The starting design was an 88-residue minibinder, modelled with its first helix lying along a largely hydrophobic surface of its target, a DUF1795 domain-containing protein from Methylobacteriaceae. Nothing was measured in a lab: every structure and outcome here was computed.

Target sequence: MPRGWIQALGLSLTLTILGPPARSEEFTDPSTGFSVTVPAGFALRPPRKDPNHEILVDIVSLTGQPPVAGRSHALCAAGFRRNPEGAVASQAELNALPALKRRVAEARTVLAGQGLETETVDAIESSAFAGFEIVSIPNSGPDHRTIRIHMAIMDRVIGRTDVVCATTKQALPSALPVFRAIRDGTRPPTR

Starting binder sequence: DDLDFLLDLLFIVLAFIIEIFLDPEDENAKQIIKAYIKTAKEYNKVSKDYKNKKKMKEILEKAKDFVDFAKTKGLVWEGFEKIIDYVN

The predicted pose of the binder on its target:
């Protein structure tokens, strides 16, 4: 009589990670108060400088989603550039609609001159900053039509916070909420 | 005012294009990255004195050589020419 086989599931698997649910990671620069908070499933690299940012933080996906575009080593970079004292008279001046429209038009022109076609432009609704975001498409380079670049610019009297992300055309619709969460989690220095 | 915004945006865009498209092991890309870093550092020093328009124009003239060099490597940066025209 053949033994009735109860297939023991030999797969143990597992498990469960039993660690707590992944939490939003935060970075705060202790000397200025500049900060970046990212959604669960994403991580912050150590802060760095570049010539155009007082502080810049690279953001990576722990799951590989959304995928990075091109040769980029990170999904996004979030940064701050301080305005010289006295360079901007008031937030109301920055937020004035004609000024915002002019900055958007100039941004599209600069991007086009660098070979980035504008796919979409959106104002970011806020009284705390003058902001907009642009999705652009490279017009040259390897597989350029599959690349999407999301740039958020947020201007305040103290300076600019910006978040620049790149992913694929296919991933962009599901990536946008993430990019906007990173944008909303990027806050200027308090000092 | 508007000049500062255009220059800041230009350098943000250039930094990002470099990360997406340039192979850091390519010798031509290394030269472009070096020229970008040099120009961006000089801009950053001068932009802290926003009233020194003469110095800002000098940096733009030096950066024209960087743009011309990048064009010989197949990068087209038409926005930079517009910024030069705007400040002149």
């Amino acid at each position: 009589m053949p033994r009735g086989w109860i297939q023991a599931l030999g797969l143990s698997l597992t498990l469960t990670i039993l660690g707590p649910p992944a939490r939003s990671e935060e970075f705060t620069d202790p000397s200025t108060g500049f900060s970046v908070t990212v959604p669960a499933g994403f991580a912050l690299r150590p802060p760095r400088k570049d010539p155009n940012h007082e502080i810049l933080v690279d953001i990576v996906s722990l799951t590989g989603q959304p995928p990075v575009a091109g040769r980029s080593h990170a999904l996004c970079a979030a940064g701050f550039r301080r305005n010289p004292e006295g360079a901007v008279a008031s937030q109301a001046e920055l937020n004035a609609l004609p000024a915002l429209k002019r900055r958007v038009a100039e941004a599209r022109t600069v991007l086009a001159g660098q070979g980035l076609e504008t796919e979409t432009v959106d104002a970011i609704e806020s009284s705390a900053f003058a902001g907009f975001e642009i999705v652009s498409i490279p017009n040259s380079g390897p597989d350029h039509r599959t690349i999407r670049i999301h740039m958020a610019i947020m201007d305040r009297v103290i300076g600019r916070t910006d978040v620049v992300c790149a992913t694929t055309k296919q991933a962009l619709p599901s990536a946008l909420p993430v990019f906007r969460a990173i944008r909303d989690g990027t806050r200027p220095p308090t000092r | 005012d508007d000049l500062d915004f255009l220059l800041d945006l230009l350098f943000i865009v250039l930094a990002f294009i470099i990360e997406i498209f340039l192979d850091p092991e390519d010798e031509n890309a290394k030269q472009i990255i070096k020229a970008y870093i040099k120009t961006a550092k000089e801009y950053n020093k001068v932009s802290k004195d926003y009233k020194n328009k003469k110095k800002m124009k000098e940096i733009l003239e030096k950066a024209k050589d960087f743009v011309d060099f990048a064009k010989t490597k197949g990068l087209v940066w038409e926005g930079f020419e517009k910024i030069i025209d705007y400040v002149n």

On that helix, binder Phe5, Leu9, Val13, Phe16, Ile20 and Phe21 formed a nonpolar stripe, covering target residues such as Phe132, Val110, Leu111, Ile149 and Pro138. The second helix ran past target Pro51 and Arg81, with binder Tyr43, Asn44 and Ser47 joining Asp8 around the arginine. Each round edited the baseline, meaning the best design so far.

In round 1, p.Phe5Glu shifted predicted binding unfavorably. Binder Phe5 had rested against target Arg103, Phe132 and Arg160, and the variant could not be placed with confidence. Glutamate might seem a good partner for arginines, but the ring's packing against their long side chains and the target's phenylalanine probably mattered more. The edit was dropped.

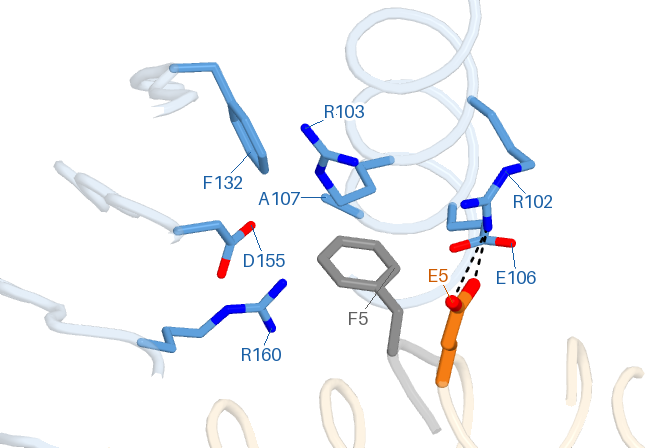
The p.Phe5Glu site, with the old side chain in gray, the new one in orange, and target residues including Arg103, Phe132 and Arg160 in blue. Here and below, any dashes link polar atoms that lie close in one sampled model; only those that persist from model to model count as bonds in the text.

Round 2 paired p.Phe5Glu with p.Leu14Ile, and predicted binding was much weaker. Binder Leu14, also on the first helix, had only grazed target Gln114. Isoleucine branches close to the backbone and may have strained the helix, compounding the loss of the ring, but there was no reliable pose to check. Neither edit was kept.

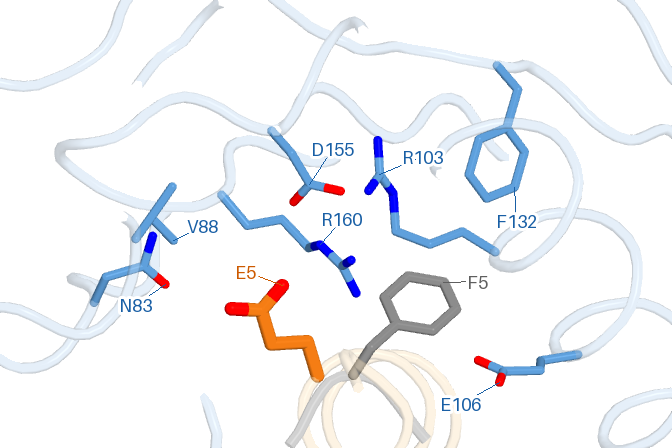
The p.Phe5Glu site with target Arg103, Phe132, Asp155 and Arg160.

Here's the takeaway for round 3, p.Glu19Leu with p.Phe21Val: predicted binding deteriorated. At the first helix's far end, binder Glu19 had formed a salt bridge with target Arg48, while binder Phe21 covered target Pro138, Gly141 and Ile147. Losing either the charge or the ring's reach could have hurt. The pose became uncertain, and the baseline stood.

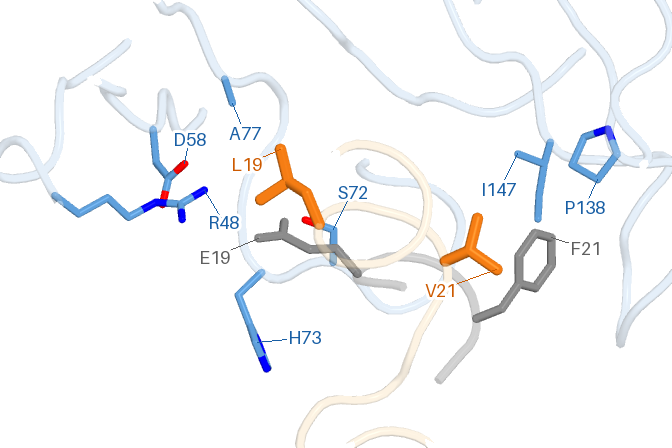
The p.Glu19Leu and p.Phe21Val sites with target Arg48, Pro138 and Ile147.

Placed in the baseline in round 4, p.Lys48Trp moved predicted binding unfavorably. Binder Lys48 sat in a loop and merely brushed target Pro84. That slight contact did not explain the result, and the variant, which had no dependable pose, was set aside.

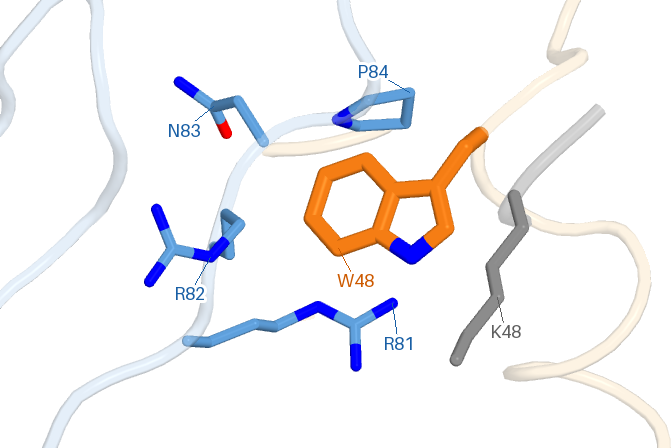
The p.Lys48Trp variant laid onto the earlier pose, with target Arg81 through Pro84.

Predicted binding after round 5's p.Tyr43Gln was weaker. Binder Tyr43 had leaned from the second helix onto target Arg81. An aromatic ring offers arginine a broad, flat surface, which flexible glutamine probably could not replace. No convincing pose emerged, and tyrosine stayed.

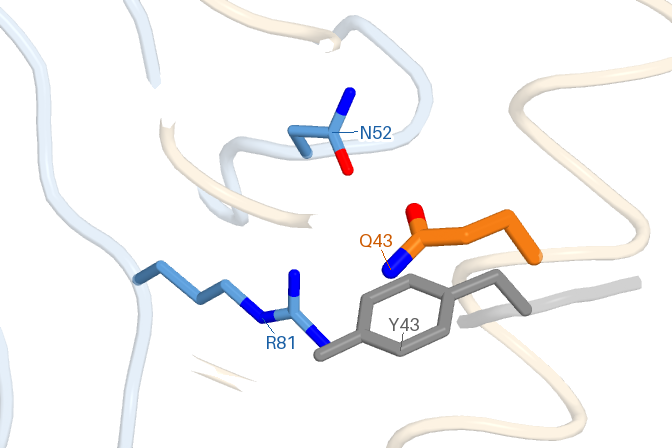
The p.Tyr43Gln site with target Asn52 and Arg81.

The takeaway for round 6, p.Asp8Trp with p.Phe11Ser, was that predicted binding deteriorated sharply. On the first helix, binder Asp8 had made a salt bridge with target Arg81, and binder Phe11 had lain against target Asn52. The edits removed a complementary charge and a packing surface together, so the blame could not be divided. The variant lacked a trustworthy pose and was discarded.

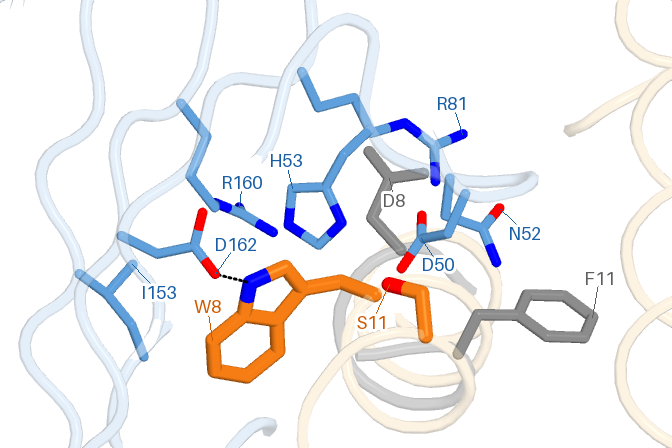
The p.Asp8Trp and p.Phe11Ser sites with target Asn52, Arg81 and Arg160.

In round 7, p.Asp23Trp and p.Trp77Gln gave predicted binding a large unfavorable shift. Both were binder loop positions: Asp23 had rested on target Arg71, while Trp77 skimmed target Gly113 and Gln114. Trading an acid for bulk beside arginine may have been costly, or the original tryptophan may have supported the binder's fold. With the pose uncertain, the cause stayed open. Neither edit went forward.

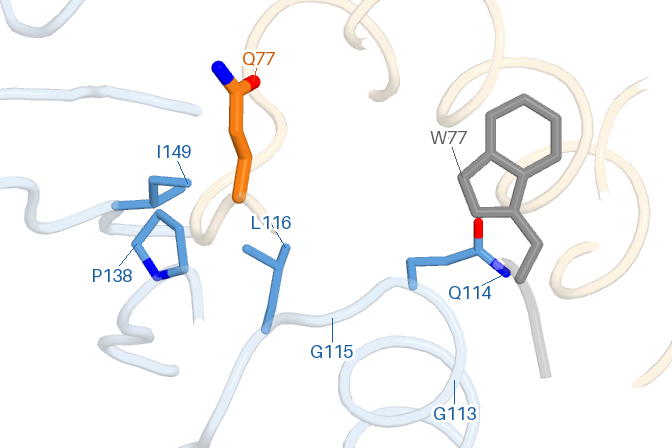
The p.Trp77Gln site, with the variant laid onto the earlier pose, near target Gly113, Gln114 and Leu116.

Predicted binding after round 8's p.Asn44Asp was much stronger. Binder Asn44, on the second helix, had hydrogen-bonded to target Arg81, and aspartate turned that contact into a salt bridge. The two side chains are nearly the same shape, so the edit likely added charge attraction without demanding more room. Elsewhere, binder Asp8 gained packing against target Arg160, while binder Phe11 lost its packing against target Asn52. This variant became the baseline.

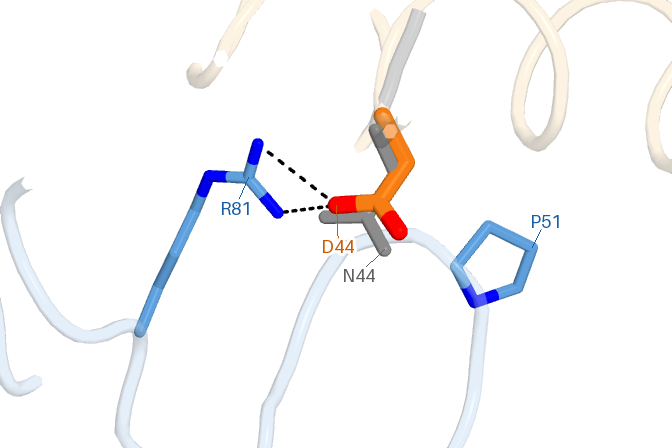
The p.Asn44Asp site with target Pro51 and Arg81.

Here's the takeaway for round 9, p.Glu19Leu alone: predicted binding deteriorated badly. In the updated baseline, binder Glu19 lay against target Ser72 and hydrogen-bonded to the backbone of target His73. Leucine, whose side chain cannot hydrogen-bond, sat against target Asp50 instead. The distant salt bridge between binder Asp2 and target Arg102 also vanished, suggesting that glutamate helped seat the whole helix. It was retained.

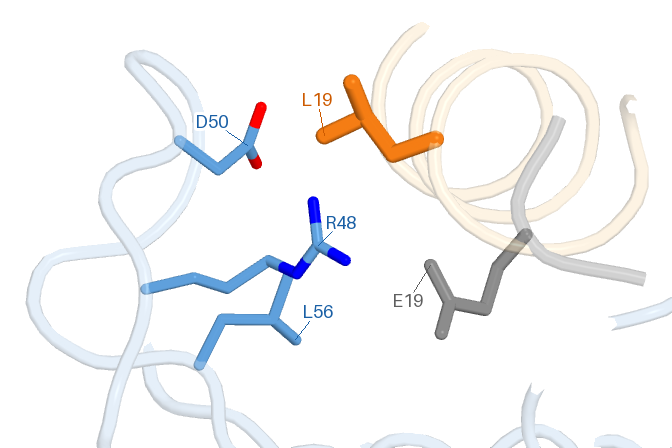
The p.Glu19Leu site, with the old binder laid onto the new pose, near target Arg48, Asp50 and Leu56.

Round 10 placed p.Tyr50Asn in the baseline, and predicted binding shifted very unfavorably. From a loop, binder Tyr50 had covered target Pro84, Gly86 and Ala87 and hydrogen-bonded to the glycine's backbone. Asparagine made no lasting contact, and the binder's pose moved. It was probably too short and polar to hold this edge of the interface, and it was not kept.

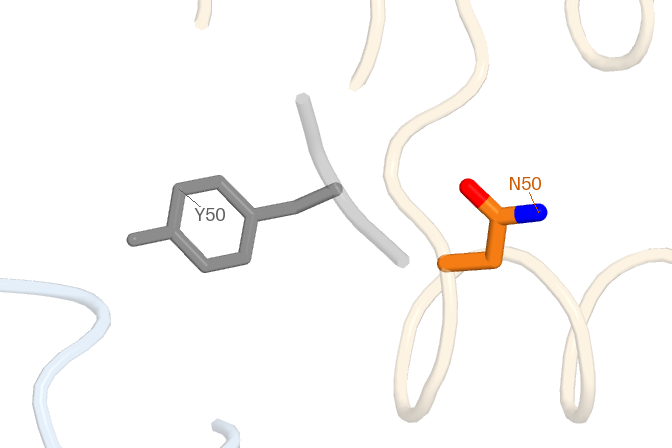
The p.Tyr50Asn site, with the old binder laid onto the new pose.

After round 11's p.Asp4Lys and p.Ser47Arg, predicted binding was much stronger. Binder Asp4, early in the first helix, had lacked a steady partner, whereas lysine hydrogen-bonded to target Asn83 and lay across target Pro84 and Ala87. On the second helix, binder Arg47 exchanged serine's hydrogen bond to target Arg81 for packing against it, and hydrogen-bonded to the backbone of target Arg82.

That put like charges close together, but the reach of the longer side chains apparently outweighed any repulsion. Neither edit was tried alone, so the credit belonged to the pair, and both joined the baseline.

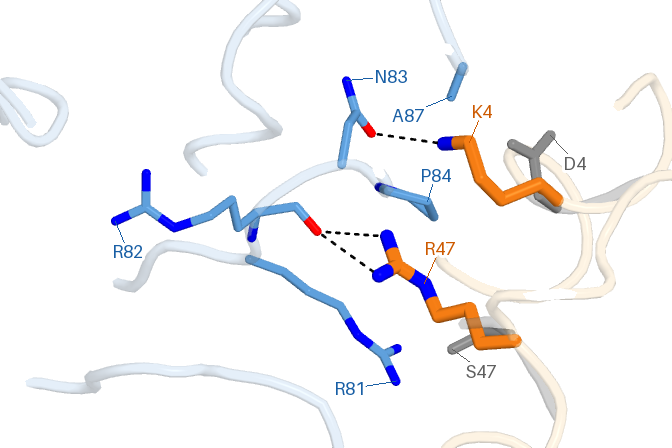
The p.Ser47Arg and p.Asp4Lys sites with target Arg81 through Pro84, and Ala87.

The takeaway for round 12, p.Leu10Val, was that predicted binding held about steady. Binder Leu10, midway along the first helix, had touched target Val110 and Gln114, and the shorter valine reached only the former. Some neighboring packing was lost too, but binder Phe80 picked up contact with target Gln114, perhaps compensating. The baseline kept leucine.

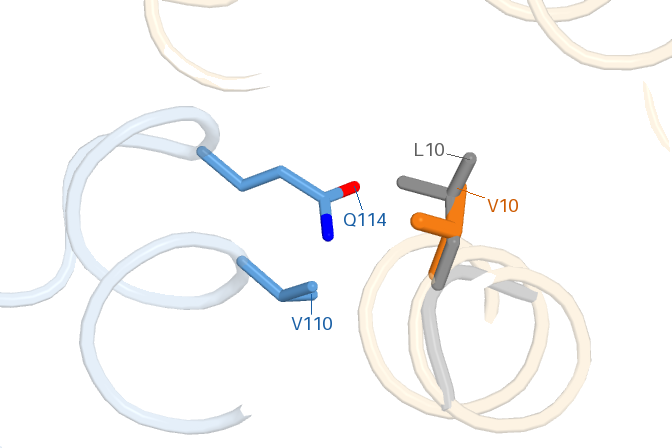
The p.Leu10Val site with target Val110 and Gln114.

In round 13, p.Val76Ala left predicted binding roughly where it was. This binder loop residue hydrogen-bonded to target Ser140 through its backbone, and alanine did the same, which likely explained why trimming the side chain mattered little. The edit was not carried forward.

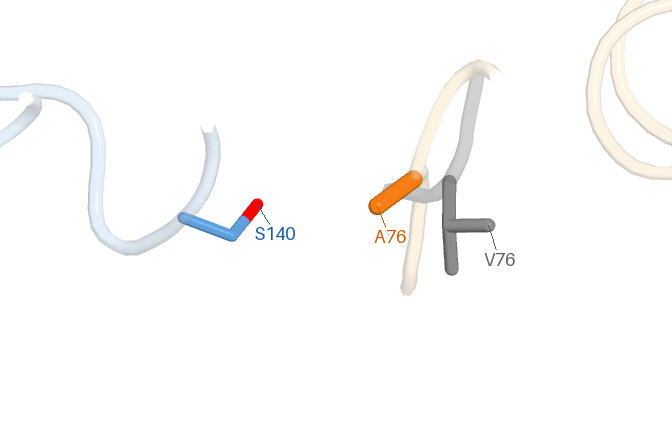
The p.Val76Ala site with target Ser140.

Predicted binding after round 14's p.Leu9Lys was far weaker. Binder Leu9 had nestled among target Ala107, Val110, Met151 and Ile153, all nonpolar. Lysine would presumably have had to bury its charge beneath the first helix, shedding water with little in return. The variant could not be docked reliably and was dropped.

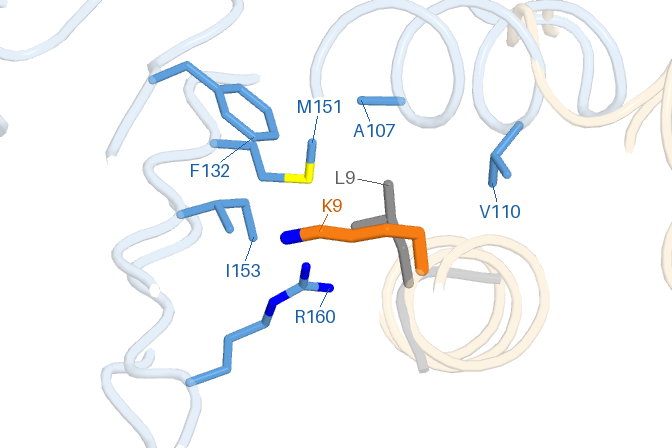
The p.Leu9Lys variant laid onto the earlier pose, with target Ala107, Val110, Met151 and Ile153.

Here's the takeaway for round 15, p.Leu10Val with p.Asp44Asn: predicted binding deteriorated. Binder Val10 again fell short of target Gln114. Binder Asn44 hydrogen-bonded to target Arg81 and the backbone of target Pro51, but the salt bridge was gone. Because valine alone had changed little on this same baseline, the missing charge was the likelier cause. Neither edit was adopted.

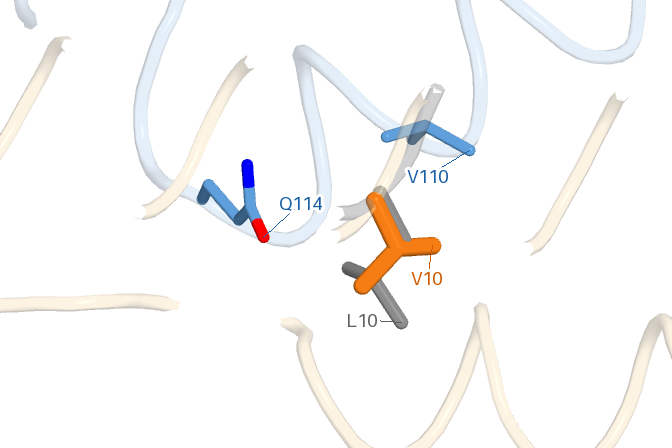
The p.Leu10Val site in this variant, with target Val110 and Gln114.

Placed in the baseline in round 16, p.Phe21Met and p.Tyr50Trp left predicted binding about the same. Binder Met21 still covered target Pro138, Gly141 and Ile147, though it lost target Pro142. Binder Trp50 kept target Pro84 and Ala87 and added target Gly86. Both replacements seemed large enough to preserve the packing, although opposing effects could have cancelled. The baseline was unchanged.

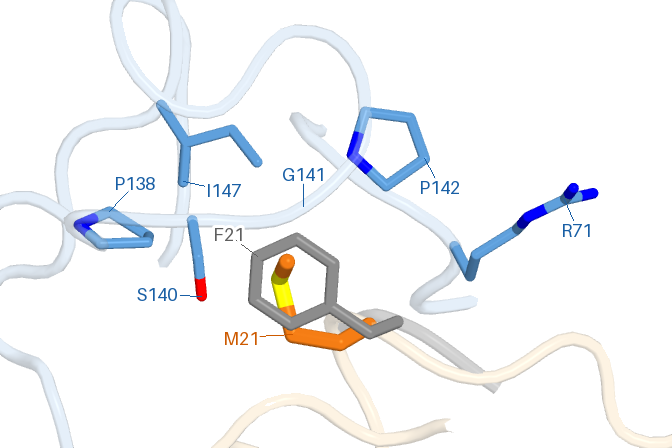
The p.Phe21Met site with target Pro138, Gly141, Pro142 and Ile147.

The best design overall was the one from round 11, carrying p.Asp4Lys, p.Asn44Asp and p.Ser47Arg. Its predicted binding was far better than the start's, and its interface was modelled with confidence.

Final binder sequence: DDLKFLLDLLFIVLAFIIEIFLDPEDENAKQIIKAYIKTAKEYDKVRKDYKNKKKMKEILEKAKDFVDFAKTKGLVWEGFEKIIDYVN

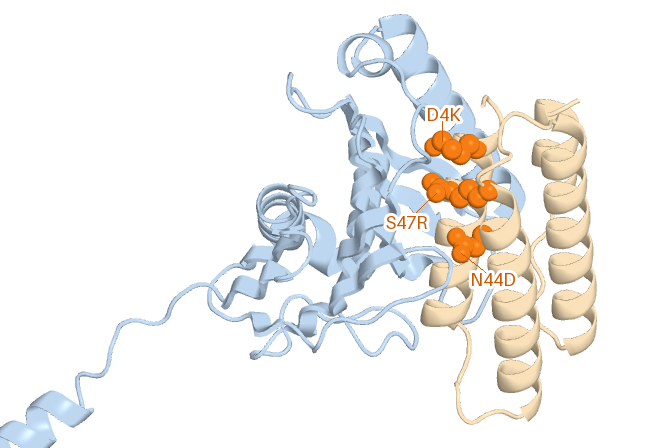
The whole final complex, with the target in pale blue, the binder in pale orange, and side chains that differ from the start as orange spheres.

Against this target, the predictions favored a hydrophobic first helix bordered by well-matched polar contacts. On the binder, that meant a ring at position 5 beside target Arg103 and a nonpolar side chain at 9 for the patch around target Val110 and Met151. Binder Val13, Phe16, Ile17 and Ile20 continued the stripe, though they were never varied. Phenylalanine at 21 and tyrosine at 50 covered proline-bearing target loops, with methionine and tryptophan tolerated as a pair.

Around target Arg81, the predictions favored aspartate at binder position 44 and an aromatic ring at 43, with binder Asp8 supplying another salt bridge. Binder Lys4 and Arg47, taken together, extended the interface along the neighboring target residues, while binder Glu19 provided hydrogen bonding at target His73. Binder positions 10 and 76 each accepted a smaller nonpolar residue. The changes to avoid, by these predictions, were putting charge into the stripe at 5 or 9, removing the acid at 19 or 44, replacing the ring at 43 or 50 with a smaller polar group, and adding tryptophan at 48.